The binder covered a patch of strands and loops on a DUF2190 domain-containing protein from Phyllobacteriaceae, where small nonpolar residues and a phenylalanine lay among charged side chains. All structures and effects here were computed, not measured, by comparing one predicted interface with another.

Target: MLSNERNTKSRTANRRVVPVKAATVIFAGALVVNDAGKAAPGKTAAGLVGLGRAAETVDNTSGGKSIEIDAGTFLFGNSSADPVTAASIGKDVYIVDDETVAATSDTNARSVAGICFDVDDSGVWVTFA

Starting binder, a 74-residue minibinder with three helices: FKKEIRRFKRKFRRLYERILELAEEGKFDSEEYRRLRRKYSREIRKLWREYKKKYGIKSDDGYYEFKQGVLLAA

Here is the predicted structure of the unmutated complex.
């Protein structure tokens, strides 16, 4: 428990660089996940962590590449099978693929992308912290 | 099935090039970019369905690996 002020170190940049998984292509604008310490495009799987949106396209066919990923609030597609609705605002949304999120984990088959900030006819606004 | 993947990449070469062009221009948050990415994904999904039919595959469990294989193929 703090009893006095703390000079907590801070940074304001919302971009990080993460090594890309071997033999992997990530498109700019994709939902990017942390897959055991490597960046990969979002997919339906357990054990992933949503990182944000790819700021560039990376083709890591030869290996050894990293990718810039932005945290923030970005627009993704809404799953037709498990749609995010206004009731989801402020709650977790789940990764379907590198362009699409869904309302539920589908019995833990999906990993959390981030928080639903808003939903509209264009899709789902997802916040990555 | 390599021949079908090569034919697919030739058929959609301009779409793929436009997607990369928009990304290089910084336009990857645009509706145009999203539409083109979705179109390319839908076409890969159609190719996946042909692949499943050819090899008697019943589930979509291998779709992610298939998609990455198409993106990586020369």
């Amino acid at each position: 428990m703090l009893s006095n002020e703390r000079n907590t170190k801070s940074r304001t940049a919302n971009r990080r660089v993460v090594p890309v998984k071997a033999a992997t292509v990530i498109f700019a604008g994709a939902l990017v996940v942390n897959d055991a310490g490597k960046a990969a495009p979002g997919k339906t799987a357990a054990g992933l962590v949503g990182l944000g949106r790819a700021a560039e396209t990376v083709d890591n066919t030869s290996g050894g590449k990293s990718i810039e990923i932005d945290a923030g609030t970005f627009l993704f597609g809404n799953s037709s099978a498990d749609p995010v609705t206004a009731a989801s605002i402020g709650k977790d949304v789940y990764i379907v693929d590198d362009e699409t999120v869904a309302a539920t984990s589908d019995t833990n088959a999906r990993s959390v992308a981030g928080i639903c900030f808003d939903v509209d006819d264009s899709g789902v606004w997802v916040t990555f912290a | 099935f390599k021949k079908e993947i090569r034919r697919f990449k030739r058929k959609f070469r301009r779409l793929y090039e436009r997607i990369l062009e928009l990304a290089e221009e910084g336009k990857f948050d645009s509706e145009e970019y999203r539409r083109l990415r979705r179109k390319y994904s839908r076409e890969i999904r159609k190719l996946w369905r042909e692949y499943k039919k050819k090899y008697g595959i019943k589930s979509d469990d291998g779709y992610y690996e298939f998609k990455q294989g198409v993106l990586l193929a020369a």

Each design edited the incumbent, the best binder up to that point.

## Design 1: R37Y

R37Y made the modelled interface deteriorate sharply. From helix 2, R37 had lain against target F27 and E99 and formed a salt bridge with D98. With tyrosine there was no reliable pose, plausibly because a neutral ring cannot supply the charge that suits this acidic loop.

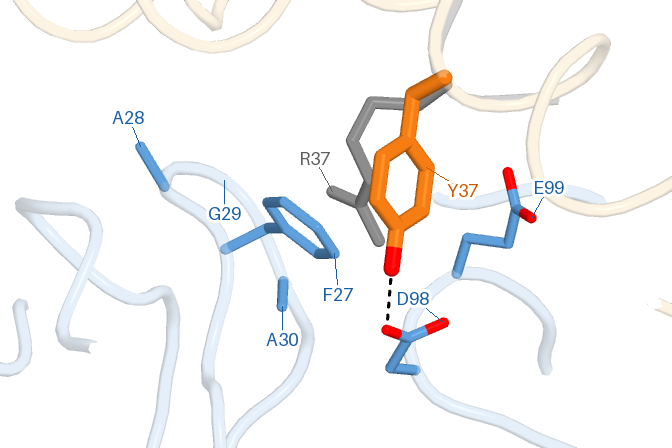
R37Y near target F27, A28, D98 and E99, with the old side chain gray, the new one orange and target residues blue. The close-ups each come from a single predicted structure, whose polar contacts are dashed; the description keeps to bonds found in a majority of the models.

## Design 2: Y33R

With Y33R, in helix 2, the modelled interface deteriorated severely. Y33 had rested on target A28 and hydrogen-bonded to its backbone. The variant could not be placed confidently, suggesting that a flexible, charged chain was a poor substitute for a rigid ring with a hydroxyl.

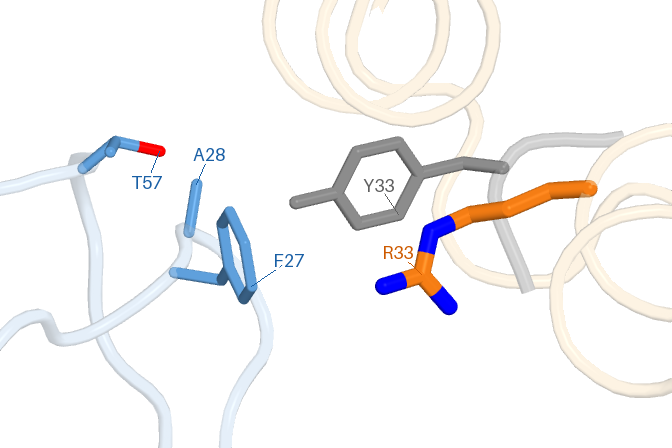
Y33R beside target F27, A28 and T57.

## Design 3: R34N and K67L

A large deterioration of the modelled interface followed R34N and K67L. R34, in helix 2, had only grazed target L75, while K67, in helix 3, had a salt bridge to target D98 that leucine cannot make. No dependable pose emerged, and either edit could have been responsible.

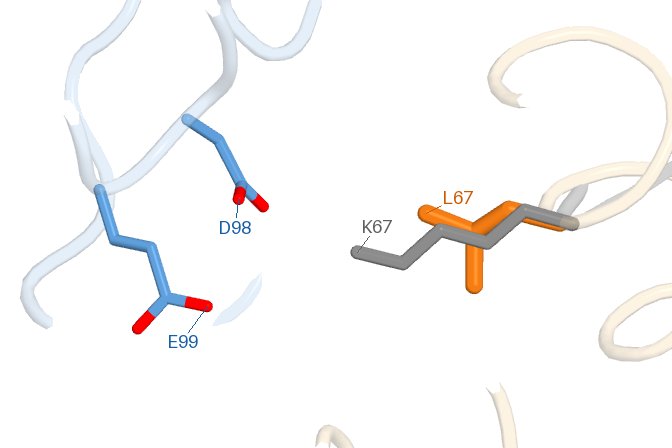
K67L beside target D98 and E99.

## Design 4: R38F and L72F

R38F with L72F caused the modelled interface to deteriorate greatly. Helix 2's R38 had merely brushed target E99, whereas helix 3's L72 had nestled against target A23, V25 and T61. A phenyl ring may have been too bulky there, but the uncertain pose and paired edits left that unsettled.

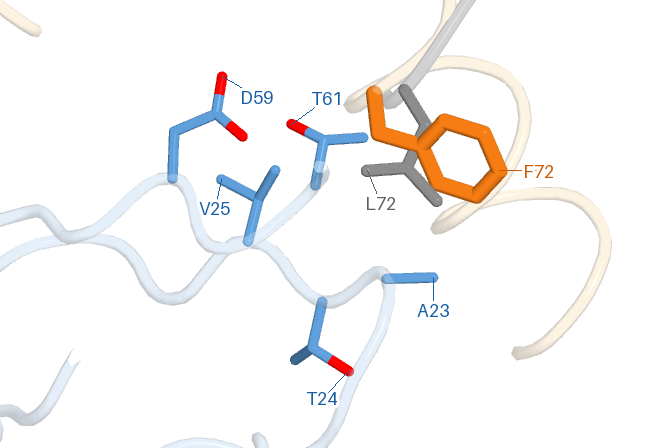
L72F near target A23, V25 and T61.

## Design 5: D29Y and Q68T

The modelled interface deteriorated steeply with D29Y and Q68T. Binder loop residue D29 had formed a salt bridge with target R53, and Q68 in helix 3 had hydrogen-bonded to the target's V25 backbone. Tyrosine lacks the charge and threonine the reach, so either might explain why no credible pose remained.

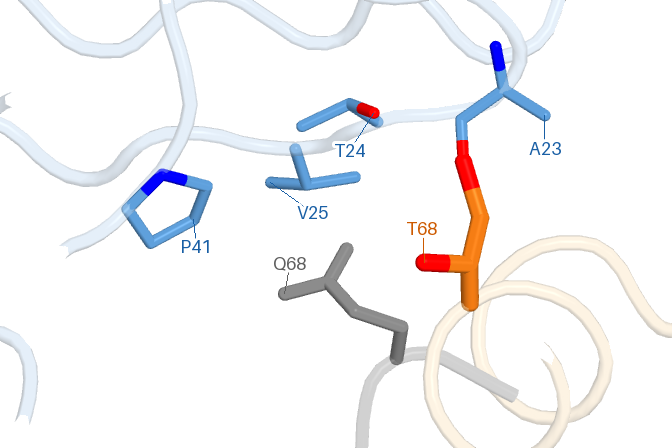
Q68T near target A23, T24, V25 and P41.

## Design 6: R34P and L71A

After R34P and L71A, the modelled interface deteriorated badly. L71, in helix 3, had covered target V25 and F27, a nonpolar surface that alanine could hardly fill. Proline may also have distorted helix 2 where R34 had skimmed target L75. The binder's placement became uncertain.

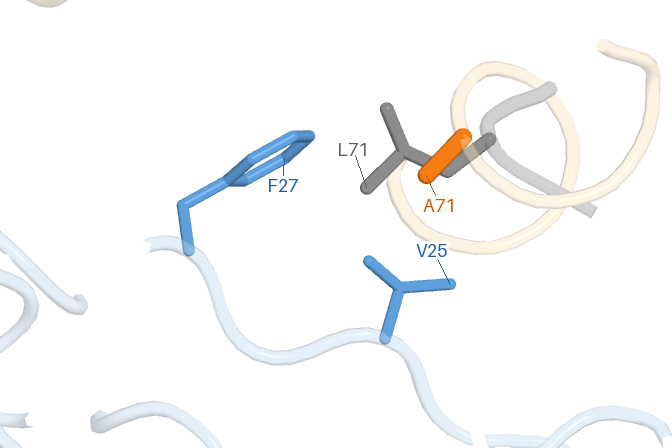
L71A beside target V25 and F27.

## Design 7: R34S

R34S alone made the modelled interface deteriorate, though less drastically. The faint contact with target L75 vanished, as did the hydrogen bond from binder S41 to target E99 and the salt bridge from binder K67 to target D98. R34 may therefore have helped position the binder despite touching little itself.

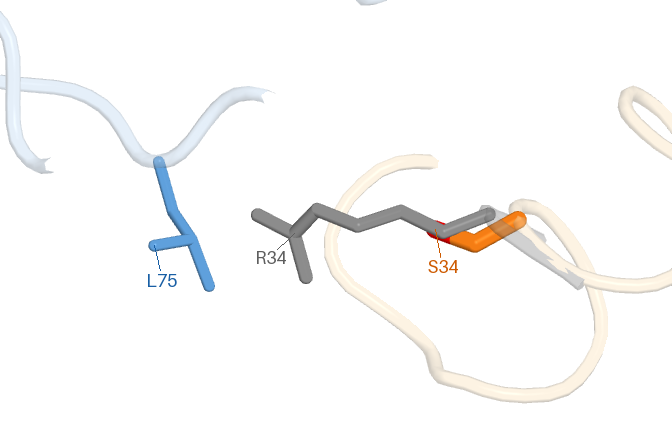
R34S beside target L75.

## Design 8: E50K

With E50K, the modelled interface improved greatly, and this design became the incumbent. Neither side chain at this helix 2 position touched the target consistently, and binder F28 even lost its packing on target G29. The charge reversal might have acted indirectly, but the contacts did not explain the gain.

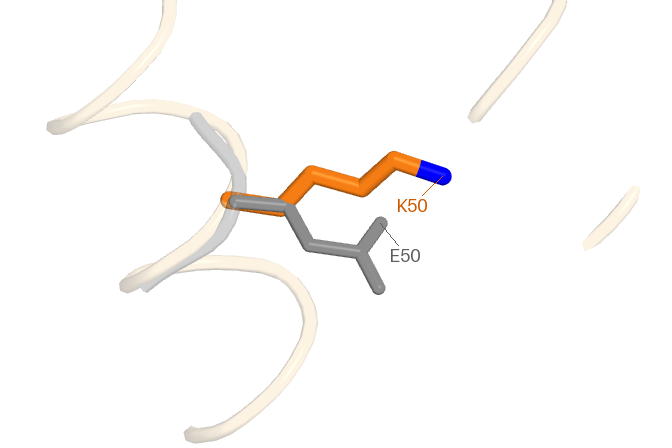
E50K, with no target residue close enough to be drawn.

## Design 9: L15I and K67Y

L15I and K67Y improved the modelled interface, and both were carried forward. Position 15, in helix 1, had no steady target contact before or after. Position 67 traded its salt bridge with target D98 for a light touch on F27. Binder F28 regained target G29, while binder R37 lost a hydrogen bond it had by then made to the target's A28 backbone. The lysine's salt bridge was apparently dispensable, though neither edit could be credited alone.

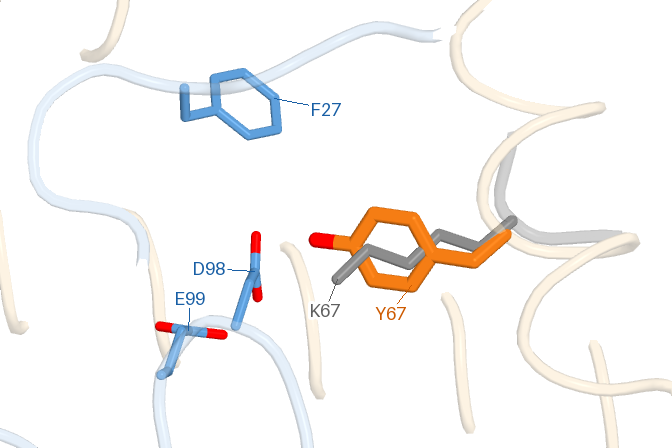
K67Y near target F27, D98 and E99.

## Design 10: Y33F and Q68A

Y33F plus Q68A brought a severe deterioration of the modelled interface. Y33 had hydrogen-bonded to the target backbone at A28, and Q68 had done so at V25 while leaning on T24. Neither replacement side chain can make such bonds, which may be why no trustworthy pose was found.

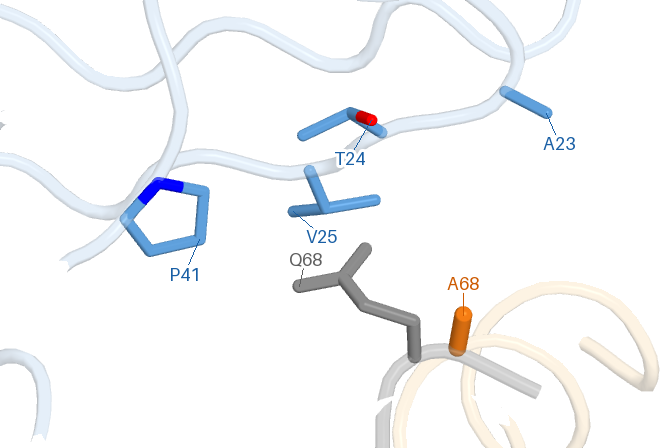
Q68A, laid onto the earlier design's pose, near target A23, T24, V25 and P41.

## Design 11: Y40F and Y67R

The modelled interface deteriorated heavily under Y40F and Y67R. Yet F40, in helix 2, met target F27, where Y40 had made no steady contact, and R67 swapped a glancing touch on F27 for a salt bridge to target D98.

The surroundings shifted too. Binder R37 recovered its bond to the target's A28 backbone but lost its packing and salt bridge with E99. Binder Y64 left target P41 to pack on D97 and hydrogen-bond to the V96 backbone. The new contacts apparently did not compensate for those displaced.

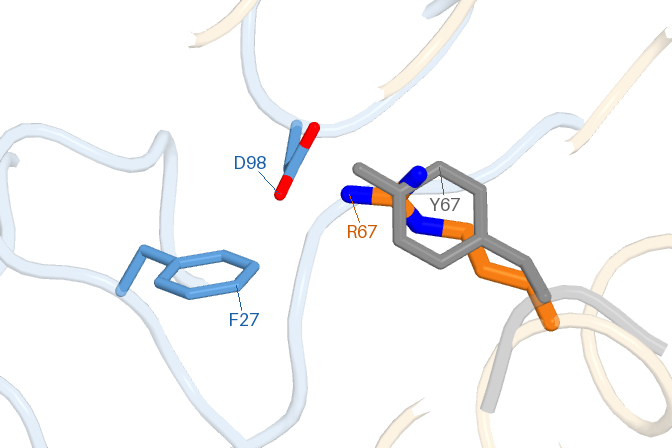
Y67R beside target F27 and D98.

## Design 12: Y64G and Y67K

Y64G together with Y67K made the modelled interface deteriorate sharply, with no convincing pose. Y64 had lain across target P41 and K43, and Y67 had brushed target F27. Since earlier incumbents had tolerated K67, glycine was the likelier cause, as it removes the ring and could loosen helix 3.

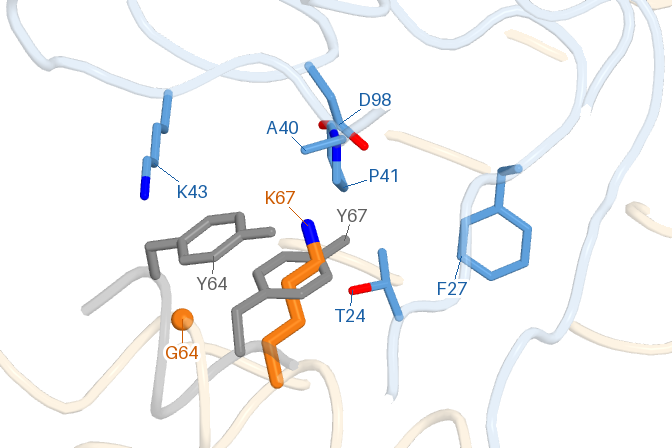
Y64G and Y67K near target F27, P41, K43 and D98.

## Design 13: F1M and I19L

An improvement in the modelled interface came with F1M and I19L, and both joined the incumbent. Position 1 made no steady target contact either way. In helix 1, L19 touched target F27 more lightly than I19 had, but binder L20 now reached target T57 and binder Y40 settled against F27. This repacking may have helped, although the edits were not tested separately.

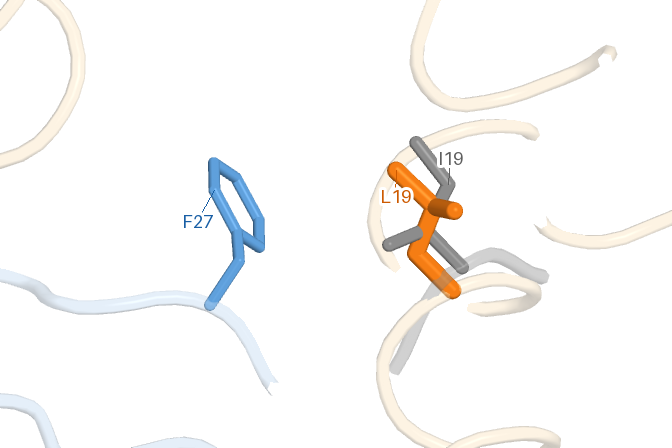
I19L beside target F27.

## Design 14: R37K and S41A

R37K and S41A led the modelled interface to deteriorate considerably. K37 kept the contact with target F27 and the salt bridges to D98 and E99, but no longer packed on E99. In the same helix, A41 only grazed E99, to which S41 had hydrogen-bonded. Positive charge alone seemed insufficient, with arginine's broad tip, serine's hydroxyl or both also mattering.

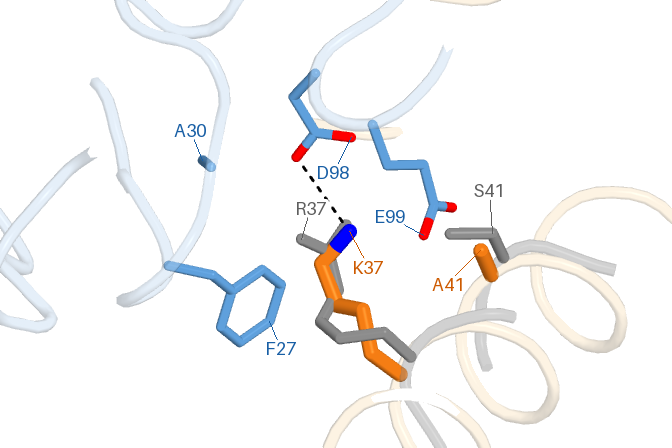
R37K and S41A near target F27, D98 and E99.

## Design 15: L19G and Y33K

With L19G and Y33K, the modelled interface deteriorated drastically and the pose became unreliable. L19 had lightly touched target F27, and Y33 had packed on target A28 and bonded to its backbone. As with the other Y33 replacements, losing the phenol was a plausible cause, though glycine could also have weakened helix 1.

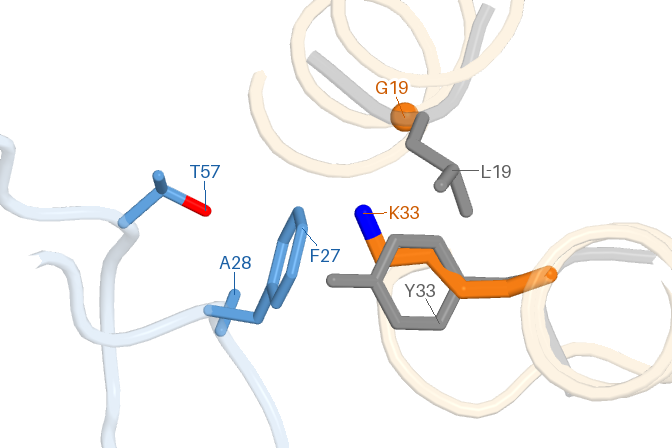
Y33K and L19G, laid onto the earlier design's pose, near target F27, A28 and T57.

## Design 16: Y40M

Y40M made the modelled interface deteriorate greatly. Methionine still packed on target F27, as tyrosine had, while binder R34 lost the packing it had developed on target L75. These modest changes did not explain so large an effect.

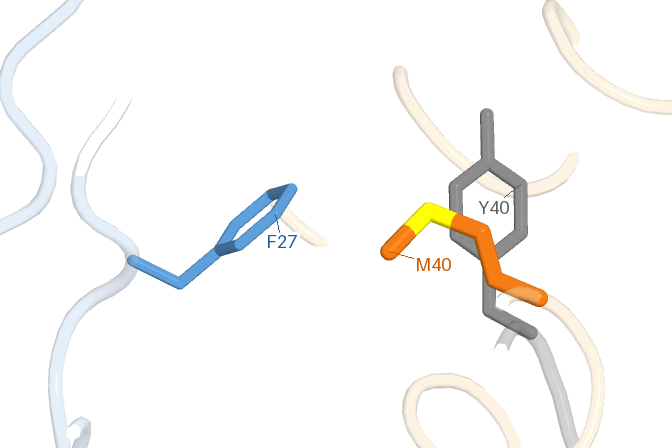
Y40M beside target F27.

## The best design and what the target favored

Design 13 was the best overall, carrying F1M, L15I, I19L, E50K and K67Y. Its modelled interface was confidently predicted and much improved over the start.

Final binder: MKKEIRRFKRKFRRIYERLLELAEEGKFDSEEYRRLRRKYSREIRKLWRKYKKKYGIKSDDGYYEFYQGVLLAA

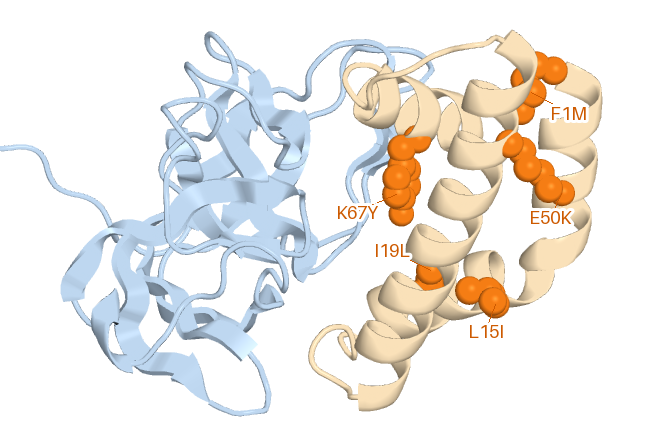
The whole final complex, with the target pale blue, the binder pale orange and side chains that differ from the start as orange spheres.

The predictions favored surrounding target F27 with binder Y16, R37, Y40 and L71. Further packing came from binder F28 on target A28, G29, R53 and A55, Y64 on P41 and K43, L72 on A23 and T61, L20 on T57, and R34 on L75.

For polar contacts, they favored binder R37 and S41 at the target's acidic D98 and E99 loop, D29 opposite target R53, and Y33 and Q68 reaching the target backbone at A28 and V25. Away from direct contact, lysine was preferred to glutamate at binder position 50.

The predictions argued against replacing binder Y33, R34, R37 or Y40. More tentatively, since those edits came in pairs, they disfavored shortening Q68 or L71, enlarging L72, putting glycine or proline in the helices, and giving up Y67 for a salt bridge.